# Fitting a nanobody to a MoaD/ThiS family protein

The target is a MoaD/ThiS family protein from Cellvibrionales, one of a group known as small sulfur carriers. Its binding site pairs a helix with neighbouring loops, and mixes hydrophobic side chains with acidic ones.

The target sequence, which may be one domain of the protein: MINLLFFGRLGDFAKNVPDTIDASTPREIIEFLQQDFPILAAELRDPHVLIAVNKSIADWDSELTDDCEVAFLPPVTGG

The starting nanobody: QVQLQESGGGLVQAGGSLRLTCALSERIPSSYKVGWFRQPPGKEREFVASLLWYIGRPHYTDSVKGRFTISRDNAENTLYLQMNSLKTEDTAVYYCAAWSVYKRDPVEGVEYWGQGTQVTVSS

Co-folded model of the target and the binder:
Amino acid sequence: MINLLFFGRLGDFAKNVPDTIDASTPREIIEFLQQDFPILAAELRDPHVLIAVNKSIADWDSELTDDCEVAFLPPVTGG
Amino acid sequence: QVQLQESGGGLVQAGGSLRLTCALSERIPSSYKVGWFRQPPGKEREFVASLLWYIGRPHYTDSVKGRFTISRDNAENTLYLQMNSLKTEDTAVYYCAAWSVYKRDPVEGVEYWGQGTQVTVSS
């Protein structure tokens, strides 16, 4: 199982998302979320959203290990 | 509501093989896992194998790796467990189960159970 974190405004869209998921890559996480939480999934597809695995920057196809933490961070804007 | 119906259990000698079948009454969401649990005599129900239905990726408990193979047929909406090199320790009631990818504990997180099929492995 993978531990999920949604930072900043992404958390507003993740209110009912359980805190764990069984997935092998961040891309699989978004694919499952697209089916069950489509508004959150749309927000996560912003190319400026960052992915961290165990607090290290990762990409959509990073291989996830059991009990690792996957965090989605919103883009930082000067707005 | 999905309903699960197992078949294919029976009596087999050690070293033998059986194939269990689980018919699903309707299609399940792609964010669901399906799998097999077993309850040996006098013991608690335990995880055997699972499959992410959409992707087809399997997972096995250590004691069955290399001997059991989980698979599915999307067209027939059916889950299989091929059990080879059976041991007396594999004697149990085998249950088909379904649960979402969001559930942490396989036993406590199961949403749908079949009624079970007896597998008996004699020496």

Nothing here is measured: structures and outcomes alike are computed predictions. Residues are numbered sequentially along each chain, not by an antibody scheme.

At the start, all three of the nanobody's binding loops take part. CDR1 reaches the target's Asp22, Phe32, Gln35 and Asp36, while CDR2 lies against the target helix at Glu28 and Phe32. CDR3 follows the target loop from Pro18 to Asp22 and also meets the helix. Each mutant is made from the best design so far and compared with it.

## CDR2 and the acidic side of the site

With Ile55→Lys, we'd expect stronger binding than the starting design's. The isoleucine rests against the target's Glu28 and Phe32. Lysine still leans on Glu28 and adds a salt bridge to the target's Glu31. A long hydrocarbon stem with a positive tip plausibly suits this acidic part of the helix, and the swap is kept.

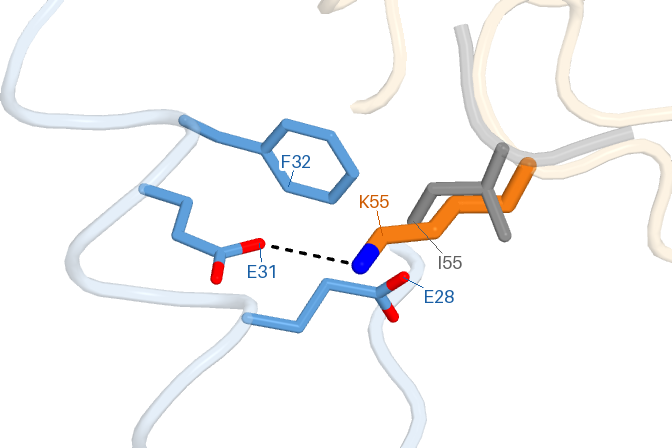
Ile55→Lys, with the old side chain in gray, the new one in orange and the target's Glu28, Glu31 and Phe32 in blue. In every panel, a dashed line is a polar contact in that particular model; the text counts only contacts that most of the models share.

For His59→Lys, the predicted interface is likely better than that of the best design so far. The histidine has no consistent partner, whereas lysine just grazes the target's Asp22. The binder's Tyr102 also gains a backbone hydrogen bond to the target's Thr20. Attraction between lysine and aspartate may help even without close contact. Lys59 carries forward.

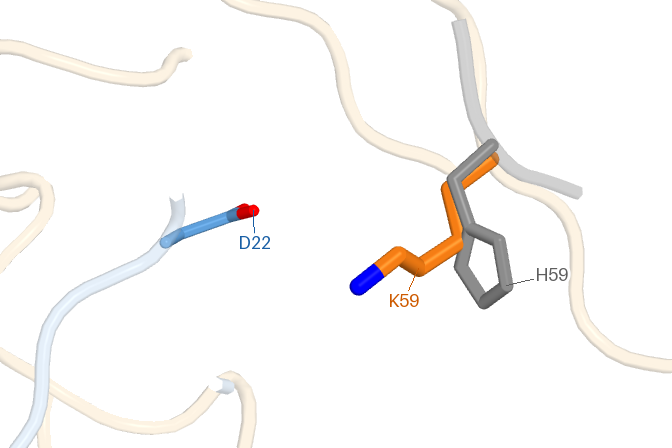
His59→Lys, with the target's Asp22.

## CDR3 along the target loop

The predicted verdict on Val101→Met + Arg104→Leu is a severely impaired binder. Val101 nestles against the target's Ile21 and Phe32 while its backbone hydrogen-bonds to that of Asp22, and Arg104 rests on the target's Thr20. The mutant cannot be placed reliably on the target, so there are no new contacts to read. Methionine may be too long for the valine's niche, but either swap could be responsible. Both are dropped.

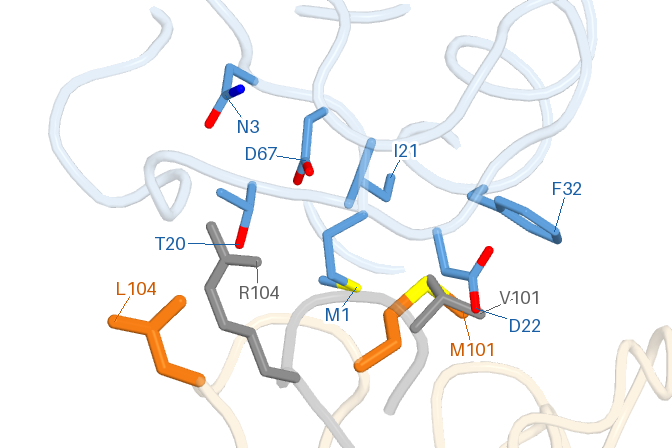
Val101→Met + Arg104→Leu, with target residues including Thr20, Ile21, Asp22 and Phe32.

Built from the best design so far, Lys103→Arg is modelled as neither stronger nor weaker. Both side chains are positive, and both only brush the target's Met1. The binder's Ser30 picks up a hydrogen bond to the target's Gln35, without evident benefit. Lys103 stays.

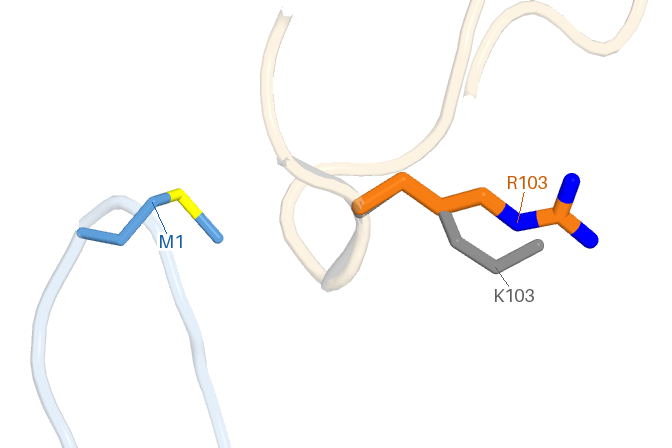
Lys103→Arg, with the target's Met1.

## CDR2 and CDR3 between loop and helix

With Arg57→His + Tyr102→Met, we'd expect far weaker binding. Arg57 forms a salt bridge with the target's Glu28. Tyr102 sits among the target's Pro18, Ile21, Leu33, Asp36 and Phe37, hydrogen-bonding to Asp36 and the backbone of Phe32. No trustworthy bound arrangement emerges for the mutant. It gives up both a dependable positive charge and the tyrosine ring, and either loss could matter. The pair is discarded.

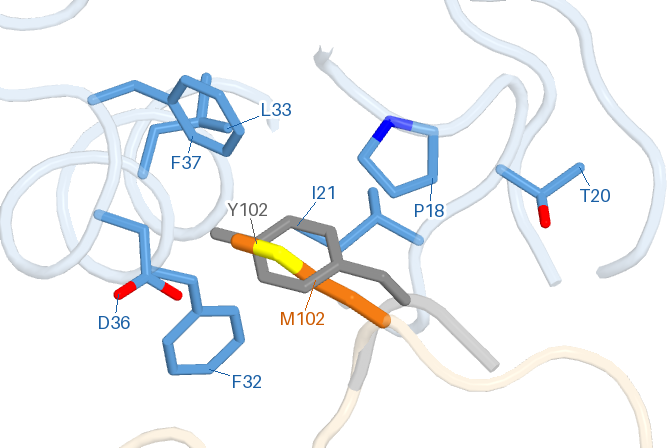
Tyr102→Met, with target residues including Pro18, Ile21, Leu33, Asp36 and Phe37.

For Lys55→Val, the computed interface is likely worse. In the best design so far, Lys55 lies against the target's Glu28 and Phe32 and pairs its charge with Glu28 and Glu31. Valine hardly reaches Glu28, and the binder's Tyr102 loses its backbone bond to the target's Thr20. In this setting, valine seems to surrender the salt bridges without gaining packing in return. The design keeps Lys55.

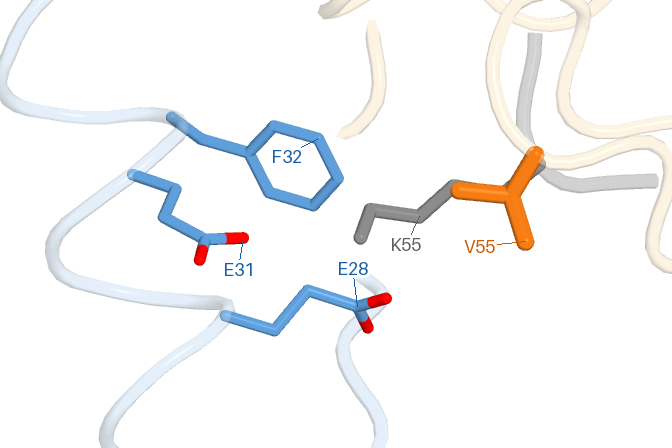
Lys55→Val, with the target's Glu28, Glu31 and Phe32.

Tyr102→Leu is predicted to give a greatly impaired binder. Leucine still meets the target's Pro18 and Ile21, but loses Leu33, Asp36 and Phe37 along with the tyrosine's hydrogen bonds. The binder's Ser31 also lets go of the target's Asp36. Being hydrophobic is apparently not enough here, and the tyrosine stays.

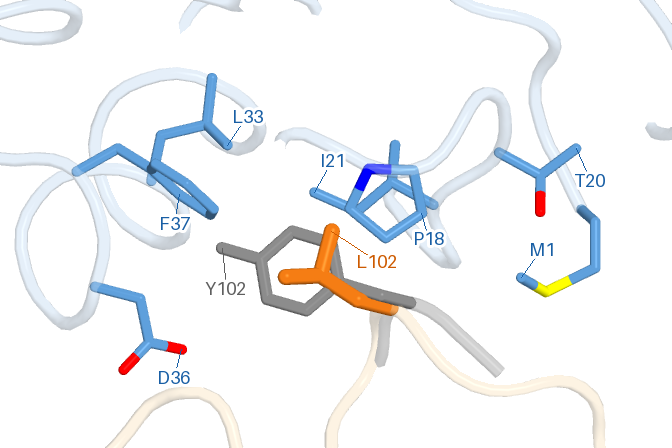
Tyr102→Leu, with target residues including Pro18, Ile21, Asp36 and Phe37.

Made from the same design, Pro29→Gly + Val101→Ser is by far the weaker binder in the prediction. Pro29, in CDR1, only skims the target's Gln35, while Val101 covers its Ile21 and Phe32. Where the mutant would sit is uncertain. Polar serine may suit that hydrophobic spot poorly, and glycine may loosen CDR1, but the effects cannot be separated. Neither swap is kept.

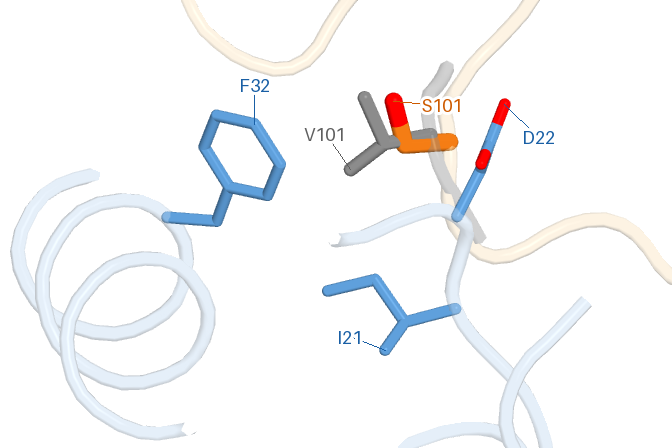
Val101→Ser, with the target's Ile21, Asp22 and Phe32.

With Tyr102→Val, we'd expect much weaker binding. Like leucine, valine holds on only to the target's Pro18 and Ile21. CDR1 changes too: Pro29 settles against the target's Gln35, but Ser31 loses its hydrogen bond to the target's Asp36, and Lys33 its packing against the target's Asp22. A small branched side chain seems a poor substitute for a broad ring, so Tyr102 remains.

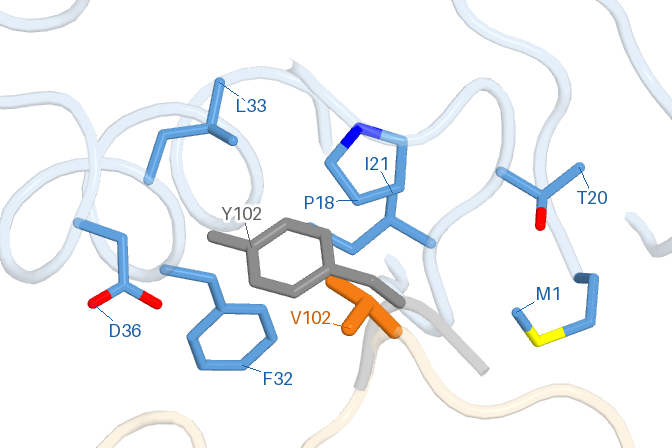
Tyr102→Val, with target residues including Pro18, Ile21, Leu33 and Asp36.

## CDR1 and CDR2 around the target's Asp22 and Phe32

For Ser30→Asn + Pro106→Asp, the modelled interface is likely better than that of the best design so far. Direct contacts don't explain why: residue 30 stays at the fringe of the target's Phe32 and Gln35, and residue 106, in CDR3, has no lasting contact in either form. Elsewhere, the binder's Tyr54 gains a hydrogen bond to the target's Glu31 and packing against Phe32, while the binder's Tyr102 loses its backbone bond to the target's Thr20. Both swaps carry forward.

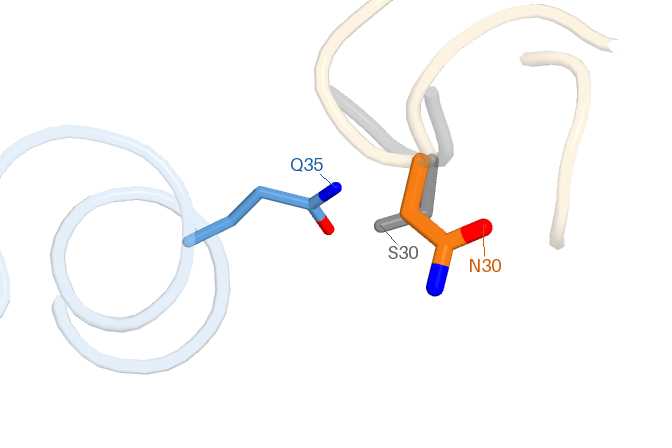
Ser30→Asn, with the target's Gln35.

The computed verdict on Lys33→Ile is a badly impaired binder. Lysine both rests against the target's Asp22 and forms a salt bridge with it, whereas isoleucine keeps only the packing. A close approach between that aspartate and the binder's like-charged Asp105 also disappears, but does not make up the difference. The salt bridge looks important, and Lys33 is retained.

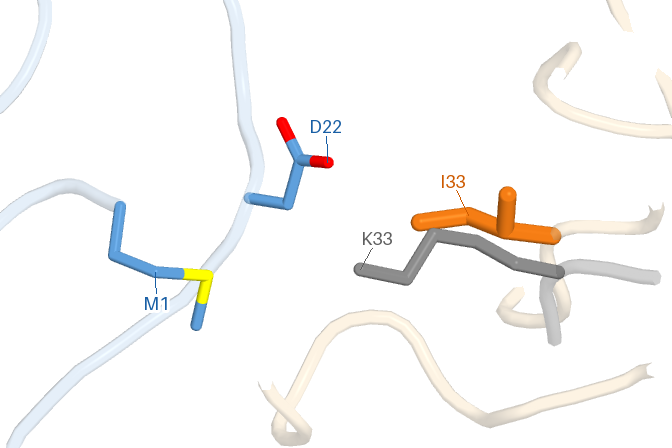
Lys33→Ile, with the target's Met1 and Asp22.

Built from the best design so far, Leu52→Ala + Lys55→Val is predicted to be the stronger binder. Alanine gives up most of leucine's contact with the target's Phe32. Valine loses lysine's salt bridges but sits against both Glu28 and Phe32. The binder's Arg57 gains a salt bridge to the target's Asp22 and a hydrogen bond to its backbone, and the binder's Ser31 meets the target's Gln35. Meanwhile, the binder's Tyr54 loses its recent gains, and its Tyr102 leaves the target's Phe37.

Lys55→Val alone hurts in the earlier design, so context matters. Perhaps the smaller residue 52 lets CDR2 settle differently, though Leu52→Ala is not tested alone and the design now also contains Asn30 and Asp106. Both swaps are kept.

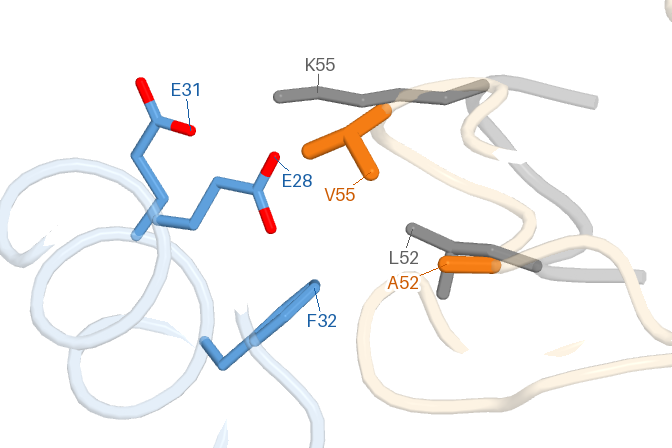
Leu52→Ala + Lys55→Val, with the target's Glu28, Glu31 and Phe32.

## CDR3 beside the target's Pro18 and Ile21

With Tyr102→Met alone, we'd expect far weaker binding than from the best design so far. Methionine touches the target's Pro18, Ile21 and Phe37 but loses the tyrosine's packing and hydrogen bond at Asp36. The binder's Ser31 parts from the target's Gln35 and Asp36, although its Arg57 gains a hydrogen bond to the target's Ser24. A flexible chain seems unable to replace the ring, and the swap is dropped.

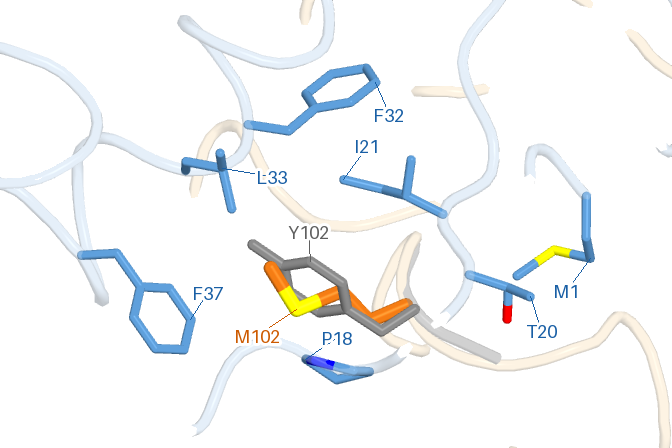
Tyr102→Met, with target residues including Pro18, Ile21 and Phe37.

For Tyr102→Phe + Arg104→Val, the predicted interface is likely about equal. Phenylalanine keeps the target's Pro18 and Ile21 but loses Asp36, and valine takes over arginine's contact with the target's Met1. The binder's Ser31 and Arg57 change just as in the methionine mutant, yet the outcome is very different. This suggests that the ring matters more than its hydroxyl, though Val104 could be masking a cost. Neither swap is adopted.

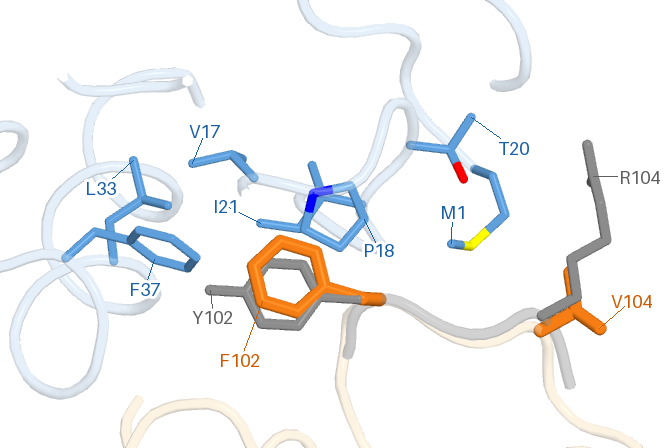
Tyr102→Phe + Arg104→Val, with target residues including Met1, Pro18 and Ile21.

## The target helix from Glu31 onward

Ser31→Arg comes out of the prediction as an equivalent binder. Serine touches the target's Phe32 and Gln35 and hydrogen-bonds to Asp36. Arginine instead lies against Asp36 in a salt bridge, while the binder's Tyr102 loses its hold on that residue. The binder's Asn30 and Arg57 add hydrogen bonds to the target's Gln35 and Ser24, respectively. Gains and losses may simply cancel, and Ser31 stays.

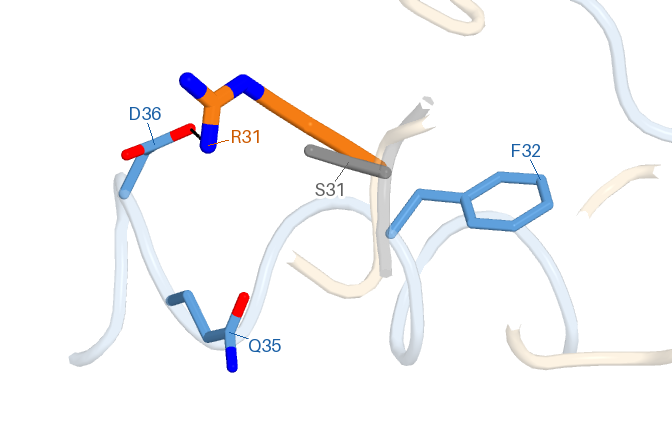
Ser31→Arg, with the target's Phe32, Gln35 and Asp36.

Made from the best design so far, Ser31→Ala + Tyr54→Ile + Pro58→Ala is modelled as the stronger binder. Ala31 only grazes the target's Phe32, and neither it nor the binder's Tyr102 now bonds to the target's Asp36. Where Tyr54 leans on the target's Glu31, Ile54 meets Phe32, and residue 58 has no consistent contact before or after. The binder's Ala52 also closes on Phe32, while its Asn30 hydrogen-bonds to the target's Glu31 backbone and, through its own backbone, to Gln35. Better hydrophobic cover for Phe32 is a plausible explanation, but no single swap can take the credit. All three are kept.

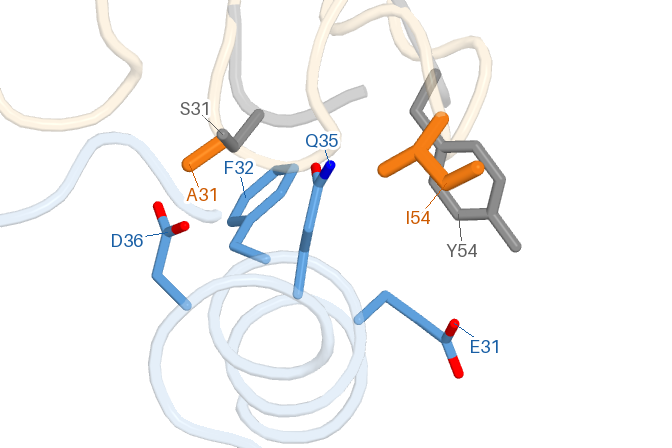
Ser31→Ala + Tyr54→Ile, with the target's Glu31, Phe32, Gln35 and Asp36.

## The whole interface

That mutant is the best design overall, with a confidently modelled interface and far better predicted binding than the start. It carries Ser30→Asn + Ser31→Ala + Leu52→Ala + Tyr54→Ile + Ile55→Val + Pro58→Ala + His59→Lys + Pro106→Asp.

Its sequence: QVQLQESGGGLVQAGGSLRLTCALSERIPNAYKVGWFRQPPGKEREFVASLAWIVGRAKYTDSVKGRFTISRDNAENTLYLQMNSLKTEDTAVYYCAAWSVYKRDDVEGVEYWGQGTQVTVSS

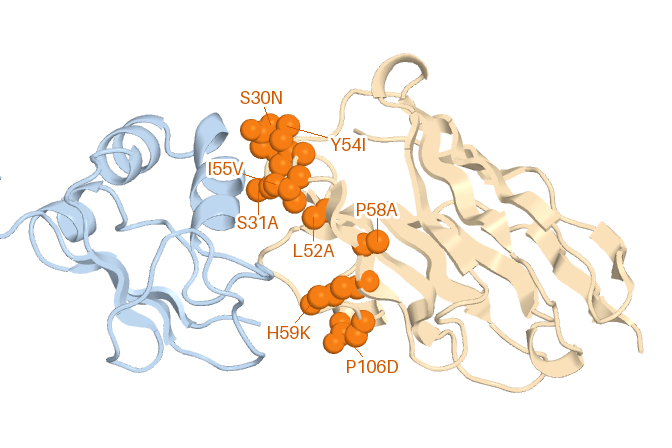
The final complex, with the target pale blue, the binder pale orange and side chains that differ from the start as orange spheres.

The predictions favor an aromatic ring at binder position 102, against the target's Pro18 and Ile21. Tyrosine works and phenylalanine appears tolerated, at least alongside Val104, while leucine, valine and methionine are best avoided. Hydrogen bonds to the target's Asp36 look dispensable. The binder's Val101, against the target's Ile21 and Phe32, is worth keeping, although its replacements are tested only alongside other swaps.

They also favor positive charge around the target's Asp22, which ends up in salt bridges with the binder's Lys33, Arg57 and Lys59. Single swaps support both lysines, and trading Lys33 for a hydrophobic residue is costly. The case for Arg57, which also pairs with the target's Glu28, is less direct.

Around the target's Phe32, the favored combination is aliphatic: the binder's Ala52, Ile54 and Val55, with its Asn30 hydrogen-bonding to the helix nearby. Avoid choosing position 55 in isolation, since lysine is preferred in the earlier designs and valine succeeds only in changed surroundings.